Researcher: A glutamate on one strand of the target, cradled by hydrogen bonds from a nanobody loop, is the most distinctive residue of this site. The target is a cupin type-2 domain-containing protein from Bacillota.

Its sequence is: MSKSKIEERLFKISELACFDPNEGKKSFFYETDKTAGALWCLEPGQSVFKHSHTTSDDLWICVQGTGTFYPGHDEEVEITKGDLIISRPGEQHGMKNTGDERFVFVGVAGPHPMDLIVHD

The starting nanobody is: QVQLVESGGGLVQPGGSLRLSCAASGRGIDMYAMNWVRQPPGKGLEWVSGISPGGSFPTYADSVEGRFTIIRDNDKKMVYLQMTSLKTEDTAVYYCARTGGPDGRLDYEGQGTQVTVSS

Predicted starting complex, target first:
């Protein structure tokens, strides 16, 4: 197919990164019938609330900064650039930028359908 | 916490078109699949359409497939329902709803927007 151009396949994090002053910002860069990928951009103090999926894997890849990962059971784990986190069906995952610099991670999840179960 | 404000309803003739809008706010709205549901006069809620969090995978009830199109714009925090070829049985209050909660139920908080299809 002549419509599959590189600019639809190649993404630069520096161009994707987008921050919102009021909340953590999720920016999708692709979504297929199997998986989806997004960039999460967190200013200090911003978070992704703790949640799980019943059928999907969710892979988080830290690409900038340091933050705190919440796997559930009142646990807190420091996550920094280069760290990878897999959350399988039923596994809780949340993130907070507990540092004083910007925190950025990539999320790739699937398969569809992806639900969202919120945990406190 | 979540605010969903529907608009765009009105009175149309059979065969007509309307575009409904939903202004969505609240934390993490782009993490949720979004939906339109409707309540026909004197009846319970029925699901109309849904769209994946990224906006690429719409789904539709059989009764509206081919006539309605759901779209979302995460940057503007908007969800739309483009309705065409409207029928009298499409008459209802339409609500925007997120997919959420431990039981997977649809959460809606707005007043809805009335669509009336009448000759």
């Amino acid at each position: 197919m002549s419509k599959s151009k590189i600019e639809e396949r190649l993404f630069k994090i520096s161009e994707l990164a987008c921050f919102d002053p009021n909340e953590g910002k999720k920016s999708f860069f692709y979504e297929t019938d199997k998986t989806a990928g997004a960039l999460w951009c967190l200013e200090p103090g911003q978070s992704v609330f703790k949640h799980s999926h019943t059928t999907s894997d969710d892979l988080w890849i830290c690409v900038q900064g340091t933050g705190t990962f919440y796997p559930g059971h009142d646990e807190e784990v420091e996550i920094t650039k280069g760290d990878l986190i897999i959350s399988r069906p039923g596994e809780q995952h949340g993130m907070k930028n507990t540092g004083d610099e910007r925190f950025v991670f990539v999320g790739v999840a699937g398969p569809h359908p992806m639900d969202l179960i919120v945990h406190d | 916490q979540v605010q969903l404000v529907e608009s765009g309803g009105g009175l149309v003739q059979p065969g007509g078109s309307l575009r409904l809008s939903c202004a969505a706010s609240g934390r993490g709205i782009d993490m949720y699949a979004m939906n339109w549901v409707r309540q026909p006069p004197g009846k319970g809620l029925e699901w109309v359409s849904g769209i994946s969090p990224g906006g690429s995978f719409p789904t539709y009830a059989d009764s509206v497939e081919g006539r309605f199109t759901i779209i979302r714009d995460n940057d503007k925090k908007m969800v739309y329902l483009q309705m065409t070829s409207l029928k009298t049985e499409d008459t209802a209050v339409y609500y925007c709803a997120r997919t959420g909660g431990p039981d997977g139920r649809l959460d809606y908080e707005g007043q809805g927007t009335q669509v009336t299809v009448s000759s």

How do they meet?

Modeller: That glutamate is target E31, and the loop is the binder's CDR2. The binder's CDR1 lies against a largely hydrophobic target patch that includes W40, F49 and L116. Numbering is sequential along each chain and follows no antibody scheme. All structures and binding changes here are computed rather than measured, and reflect how favorable each variant's predicted interface looks.

Researcher: The first round is D30S in CDR1, where the binder's aspartate rests against target K26. Does it make the nanobody bind better?

Modeller: Yes, predicted binding goes up, and this becomes the current lead. The serine only grazes target K26 and F28, while the backbone of binder G28 gains a hydrogen bond to target E23. Removing a negative charge may let the loop settle nearer that glutamate.

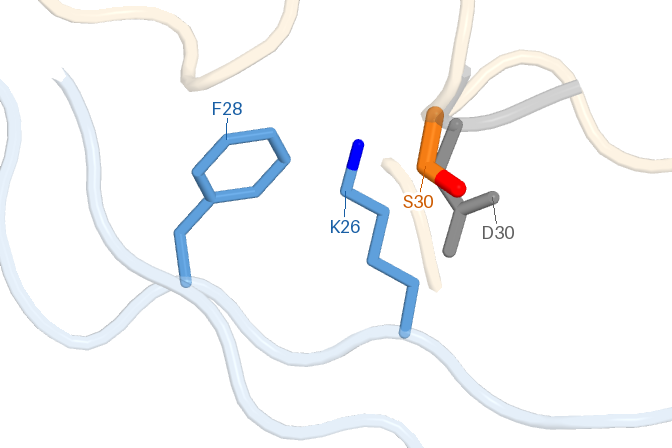
D30S beside target K26 and F28, with the old side chain gray, the new one orange and target residues blue. Dashes in these pictures mark polar contacts in a single prediction; a bond that most other predictions lack is treated as absent in the text.

Researcher: Binder A33, at the end of CDR1, has no steady contact with the target. With A33I, would the binder hold on more firmly?

Modeller: Yes, more firmly in the prediction, so the substitution is carried forward. The isoleucine reaches P113 and M114 in a target loop. Both offer nonpolar surface, and the larger side chain probably fills a space that alanine leaves open.

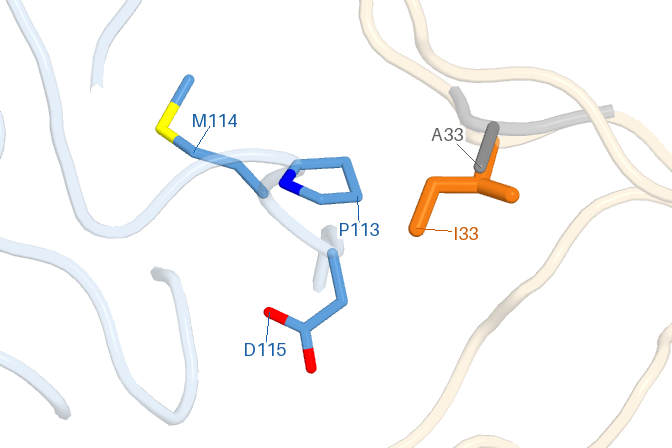
A33I with target P113, M114 and D115.

Researcher: In CDR2, binder F57 lies against target E31, T32 and D33. Would one anticipate F57L binding less well than the current lead?

Modeller: No, better binding is predicted, and F57L joins the lead. Leucine keeps target T32 and D33 but leaves E31. Binder S56 also stops packing against E31, while binder S52 comes to rest on target P113. A smaller side chain may fit this polar stretch more easily and let the loop shift.

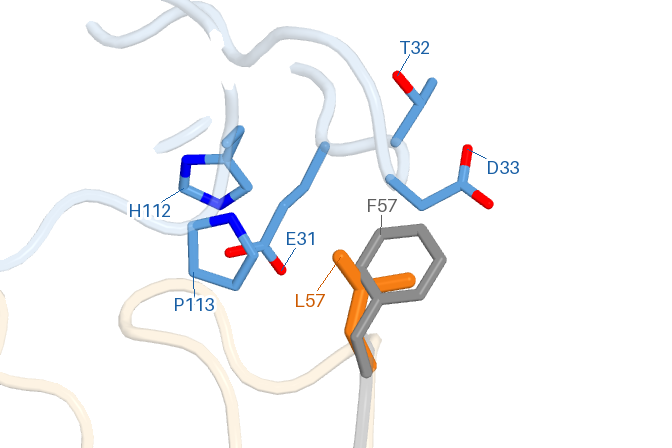
F57L with target E31, T32, D33, H112 and P113.

Researcher: Binder G100, in CDR3, just brushes target L116. Does G100I improve recognition of the target?

Modeller: No, predicted recognition is about the same, and the current lead stands. Isoleucine also only brushes L116, so it seems to bury little extra surface. Binder G101 gains a backbone-to-backbone hydrogen bond with that leucine, without evident benefit.

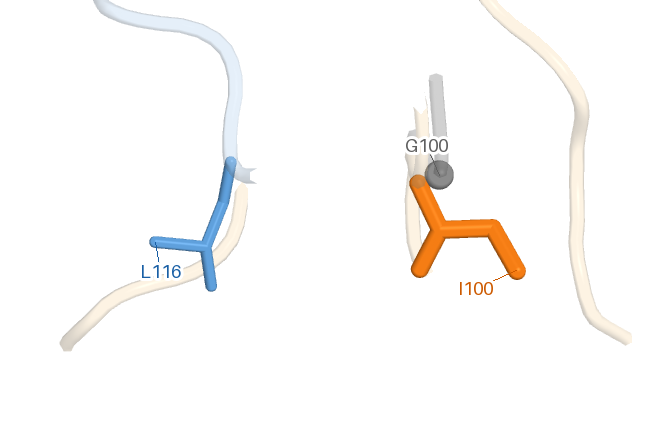
G100I with target L116.

Researcher: Binder G55 hydrogen-bonds to target E31 through its backbone. Does G55H make for better binding?

Modeller: No, it is predicted to bind worse, so glycine stays. The backbone bond survives, but binder L57 moves against E31 and binder S52 loses target P113. This CDR2 turn may need a backbone shape that glycine adopts easily, or have little room for a ring.

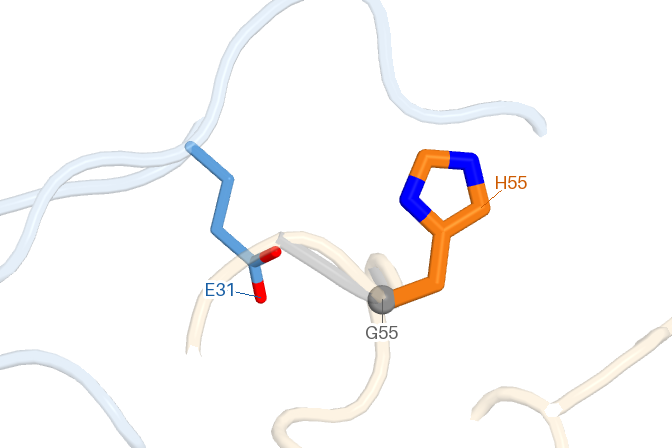
G55H with target E31.

Researcher: Binder S30 makes glancing contact with target K26 and F28. Would S30T give a firmer hold?

Modeller: No, the modelled hold is about as firm as before, and serine stays. Threonine makes the same light contacts, so its extra methyl seems to add little. Binder S52 loses target P113 here too, which suggests that this contact matters little by itself.

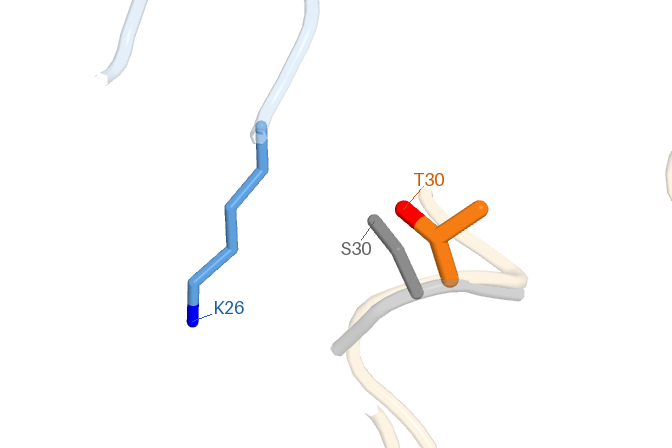
S30T with target K26.

Researcher: In the current lead, binder S52 hydrogen-bonds to target E31 and sits against P113. Should one expect weaker binding from S52G?

Modeller: Yes, weaker binding is expected, and the serine is kept. Glycine loses both interactions and only skims E31, while binder L57 moves against that glutamate. A hydroxyl is a good partner for a carboxylate, and its removal is the likely cost, perhaps along with a looser loop.

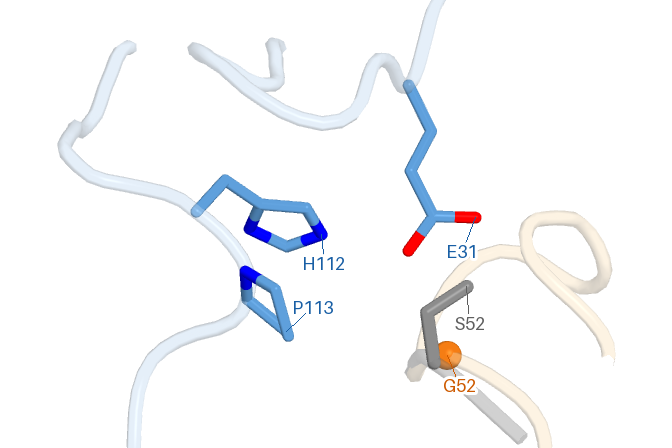
S52G with target E31, H112 and P113.

Researcher: Binder S56 hydrogen-bonds to target E31 through both backbone and side chain. Does S56I confer improved recognition?

Modeller: No, computed recognition worsens, so the lead is unchanged. Isoleucine keeps the backbone bond and presses against E31, but cannot replace the side-chain bond, and binder S52 loses target P113. Covering a charged group with hydrocarbon while taking away a hydrogen-bond partner is probably unfavorable.

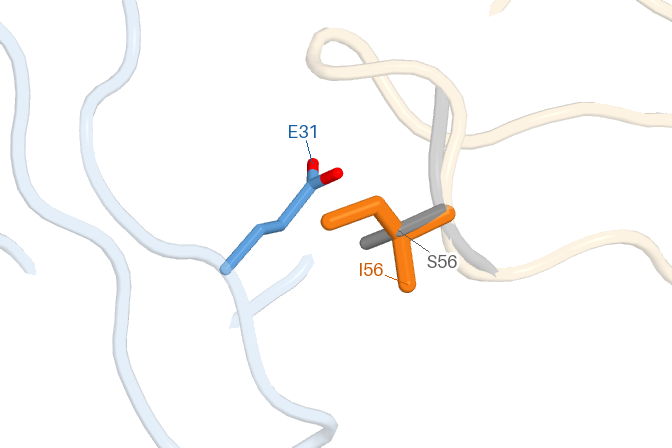
S56I with target E31.

Researcher: At the start of CDR1, binder G26 is in marginal contact with target E23. Does G26N raise binding?

Modeller: No, predicted binding stays about the same, and the substitution is not carried forward. Asparagine is just as marginal against E23. The position seems too peripheral for its amide to find a steady partner.

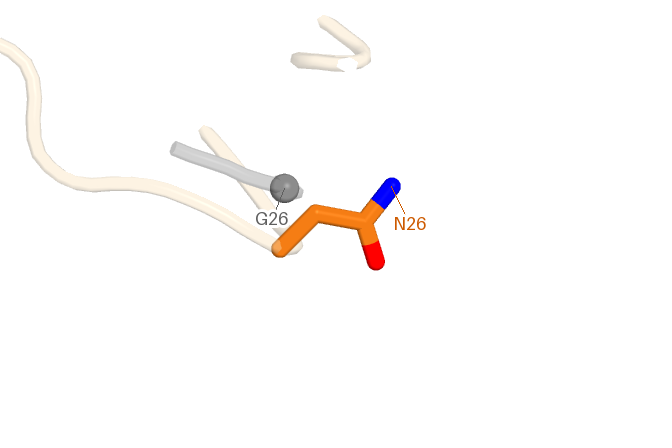
G26N, with no target residue close enough to be drawn.

Researcher: Binder I29, also in CDR1, makes no lasting target contact. With I29F, would the nanobody hold on more firmly?

Modeller: Yes, a firmer hold is predicted, and I29F enters the current lead. The contacts don't explain it: phenylalanine makes no lasting target contact either, and binder L57 loses target D33. The ring might pack within the nanobody and support CDR1, but that is conjecture.

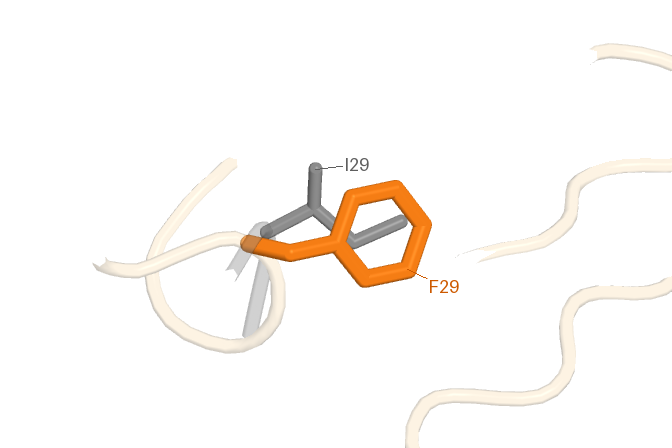
I29F, with no target residue near enough to be shown.

Researcher: In this lead, binder G100 has no steady target contact. Would one anticipate weaker binding from G100I on this background?

Modeller: No, comparable binding is anticipated, and glycine remains. As before, isoleucine grazes target L116 and binder G101 gains a backbone-to-backbone bond with it. On both backgrounds, an added hydrogen bond fails to translate into a better design.

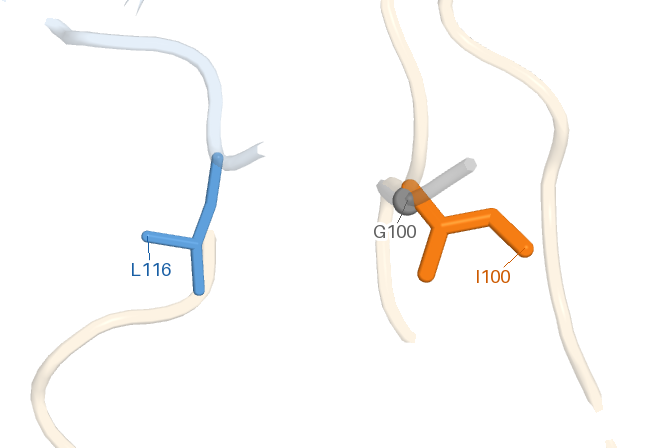
G100I beside target L116.

Researcher: Back in CDR2, binder G55 has its backbone bond to target E31. Does G55Y improve recognition?

Modeller: No, recognition worsens in the prediction, and the lead stands. The bond again persists, while binder L57 regains target D33 and binder P53 loses its contact with target H112. Histidine and tyrosine both disturb neighboring contacts, which fits a turn that prefers glycine, although small replacements are untested.

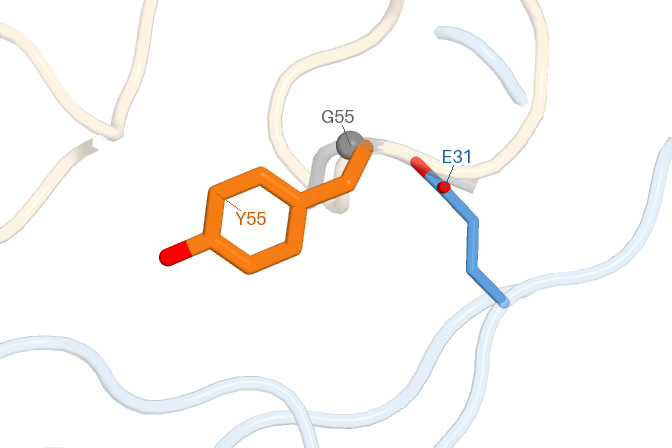
G55Y with target E31.

Researcher: Binder M31 nestles among target W40, F49, H51 and L116. Does M31Y make it bind better?

Modeller: No, it is predicted to bind worse, so methionine stays. Tyrosine keeps target W40, F49 and L116 and picks up V48, but loses H51. Its length or its polar hydroxyl may sit poorly in this mostly nonpolar pocket.

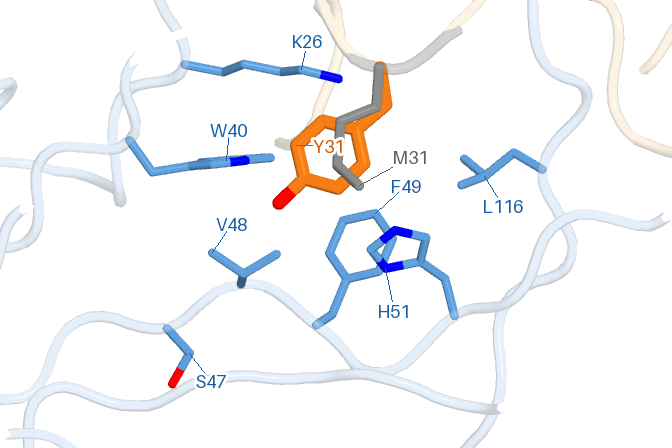
M31Y with target K26, W40, S47, V48, F49, H51 and L116.

Researcher: Binder G54 also gives target E31 a backbone hydrogen bond. Would G54T tighten the hold?

Modeller: No, the predicted hold is far weaker, and glycine is retained. The variant cannot be placed reliably on the target, so there are no new contacts to describe. Threonine branches close to the backbone and restricts its angles, which could distort the turn around E31.

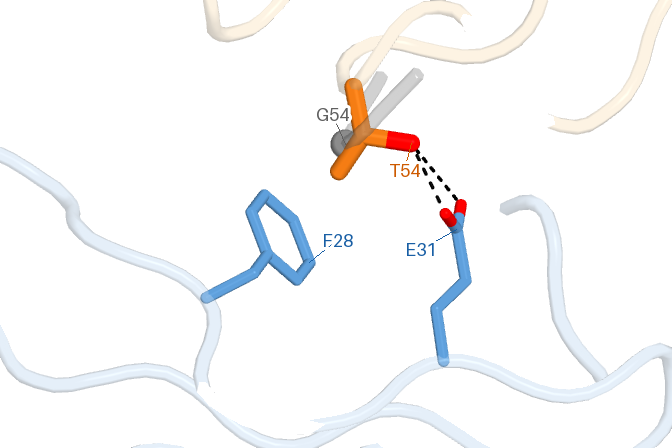
G54T with target F28 and E31.

Researcher: M31F replaces the binder methionine that touches target W40, F49, H51 and L116. Would one expect it to bind less well than the current lead?

Modeller: No, comparable binding is expected, and the lead keeps methionine. Phenylalanine preserves all those contacts. Binder P53 gains target P113, binder G100 forms a backbone-to-backbone bond with target L116, and binder G28 loses its bond to target E23. Since a ring is tolerated, the hydroxyl is the likelier trouble with tyrosine.

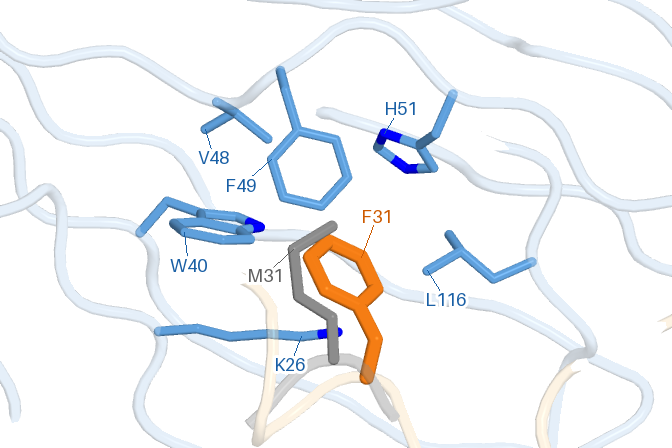
M31F with target K26, W40, V48, F49, H51 and L116.

Researcher: In CDR3, binder P102 lightly touches target I117. Does P102V confer better recognition?

Modeller: No, modelled recognition is essentially unaffected, and proline stays. Valine has no steady target contact, so neither that light touch nor proline's rigidity appears to contribute much.

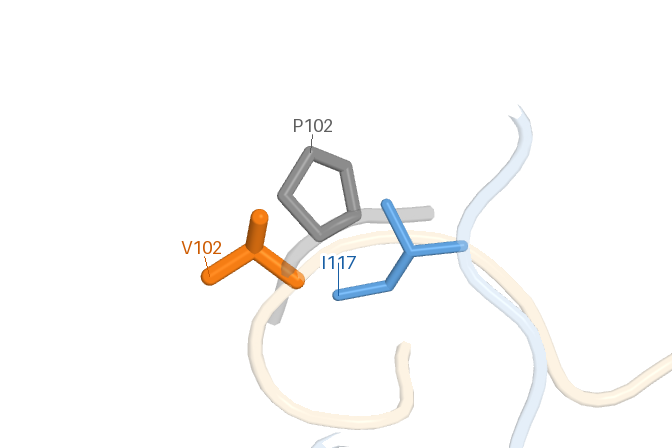
P102V with target I117.

Researcher: Binder S30 still skims target K26 and F28. With phenylalanine now beside it at binder position 29, does S30T increase binding?

Modeller: No, predicted binding again stays about the same, and serine is kept. Threonine skims the same residues. Either small, neutral side chain seems to serve here.

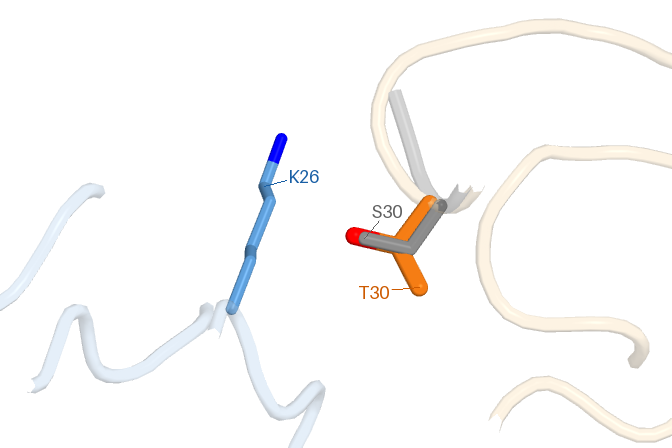
S30T beside target K26.

Researcher: Which design ranks best overall?

Modeller: The one carrying I29F+D30S+A33I+F57L. It is predicted to bind far better than the start, and its interface is modelled with confidence.

Its sequence is: QVQLVESGGGLVQPGGSLRLSCAASGRGFSMYIMNWVRQPPGKGLEWVSGISPGGSLPTYADSVEGRFTIIRDNDKKMVYLQMTSLKTEDTAVYYCARTGGPDGRLDYEGQGTQVTVSS

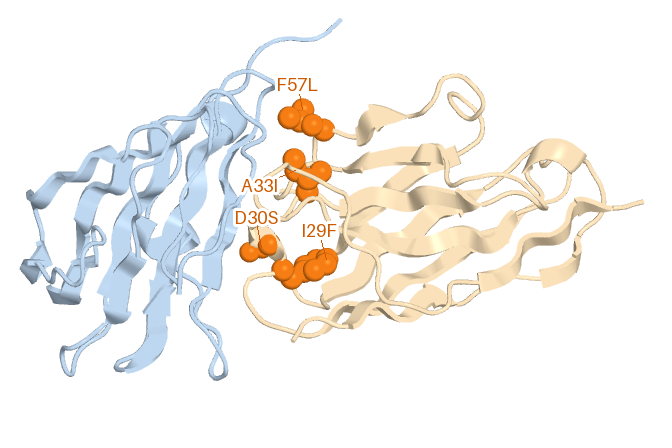
The whole final complex, with the target pale blue, the binder pale orange and the side chains of I29F+D30S+A33I+F57L as orange spheres.

Researcher: What does this target want from a binder?

Modeller: The predictions favor a CDR2 that surrounds target E31 with hydrogen bonds, using serine hydroxyls at binder positions 52 and 56 and the backbone of G54, G55 and S56. Beside these, binder P53 rests on target F28 and H112, and leucine is preferred to phenylalanine at binder position 57, against target T32.

In CDR1, they favor methionine or phenylalanine at 31 for the pocket formed by target W40, F49, H51 and L116, and isoleucine over alanine at 33 to reach target P113. Binder position 30 does best small and neutral, and 29 prefers phenylalanine to isoleucine for reasons the contacts leave open. Salt bridges also link binder R27, D75 and K77 to target D120, K25 and E23 respectively, though no round tests them directly.

The substitutions tried at binder positions 26, 100 and 102 make little difference. The predictions argue against aspartate at 30, tyrosine at 31, losing the hydroxyl at 52 or 56, bulky rings at 55 and, most strongly, threonine in place of G54.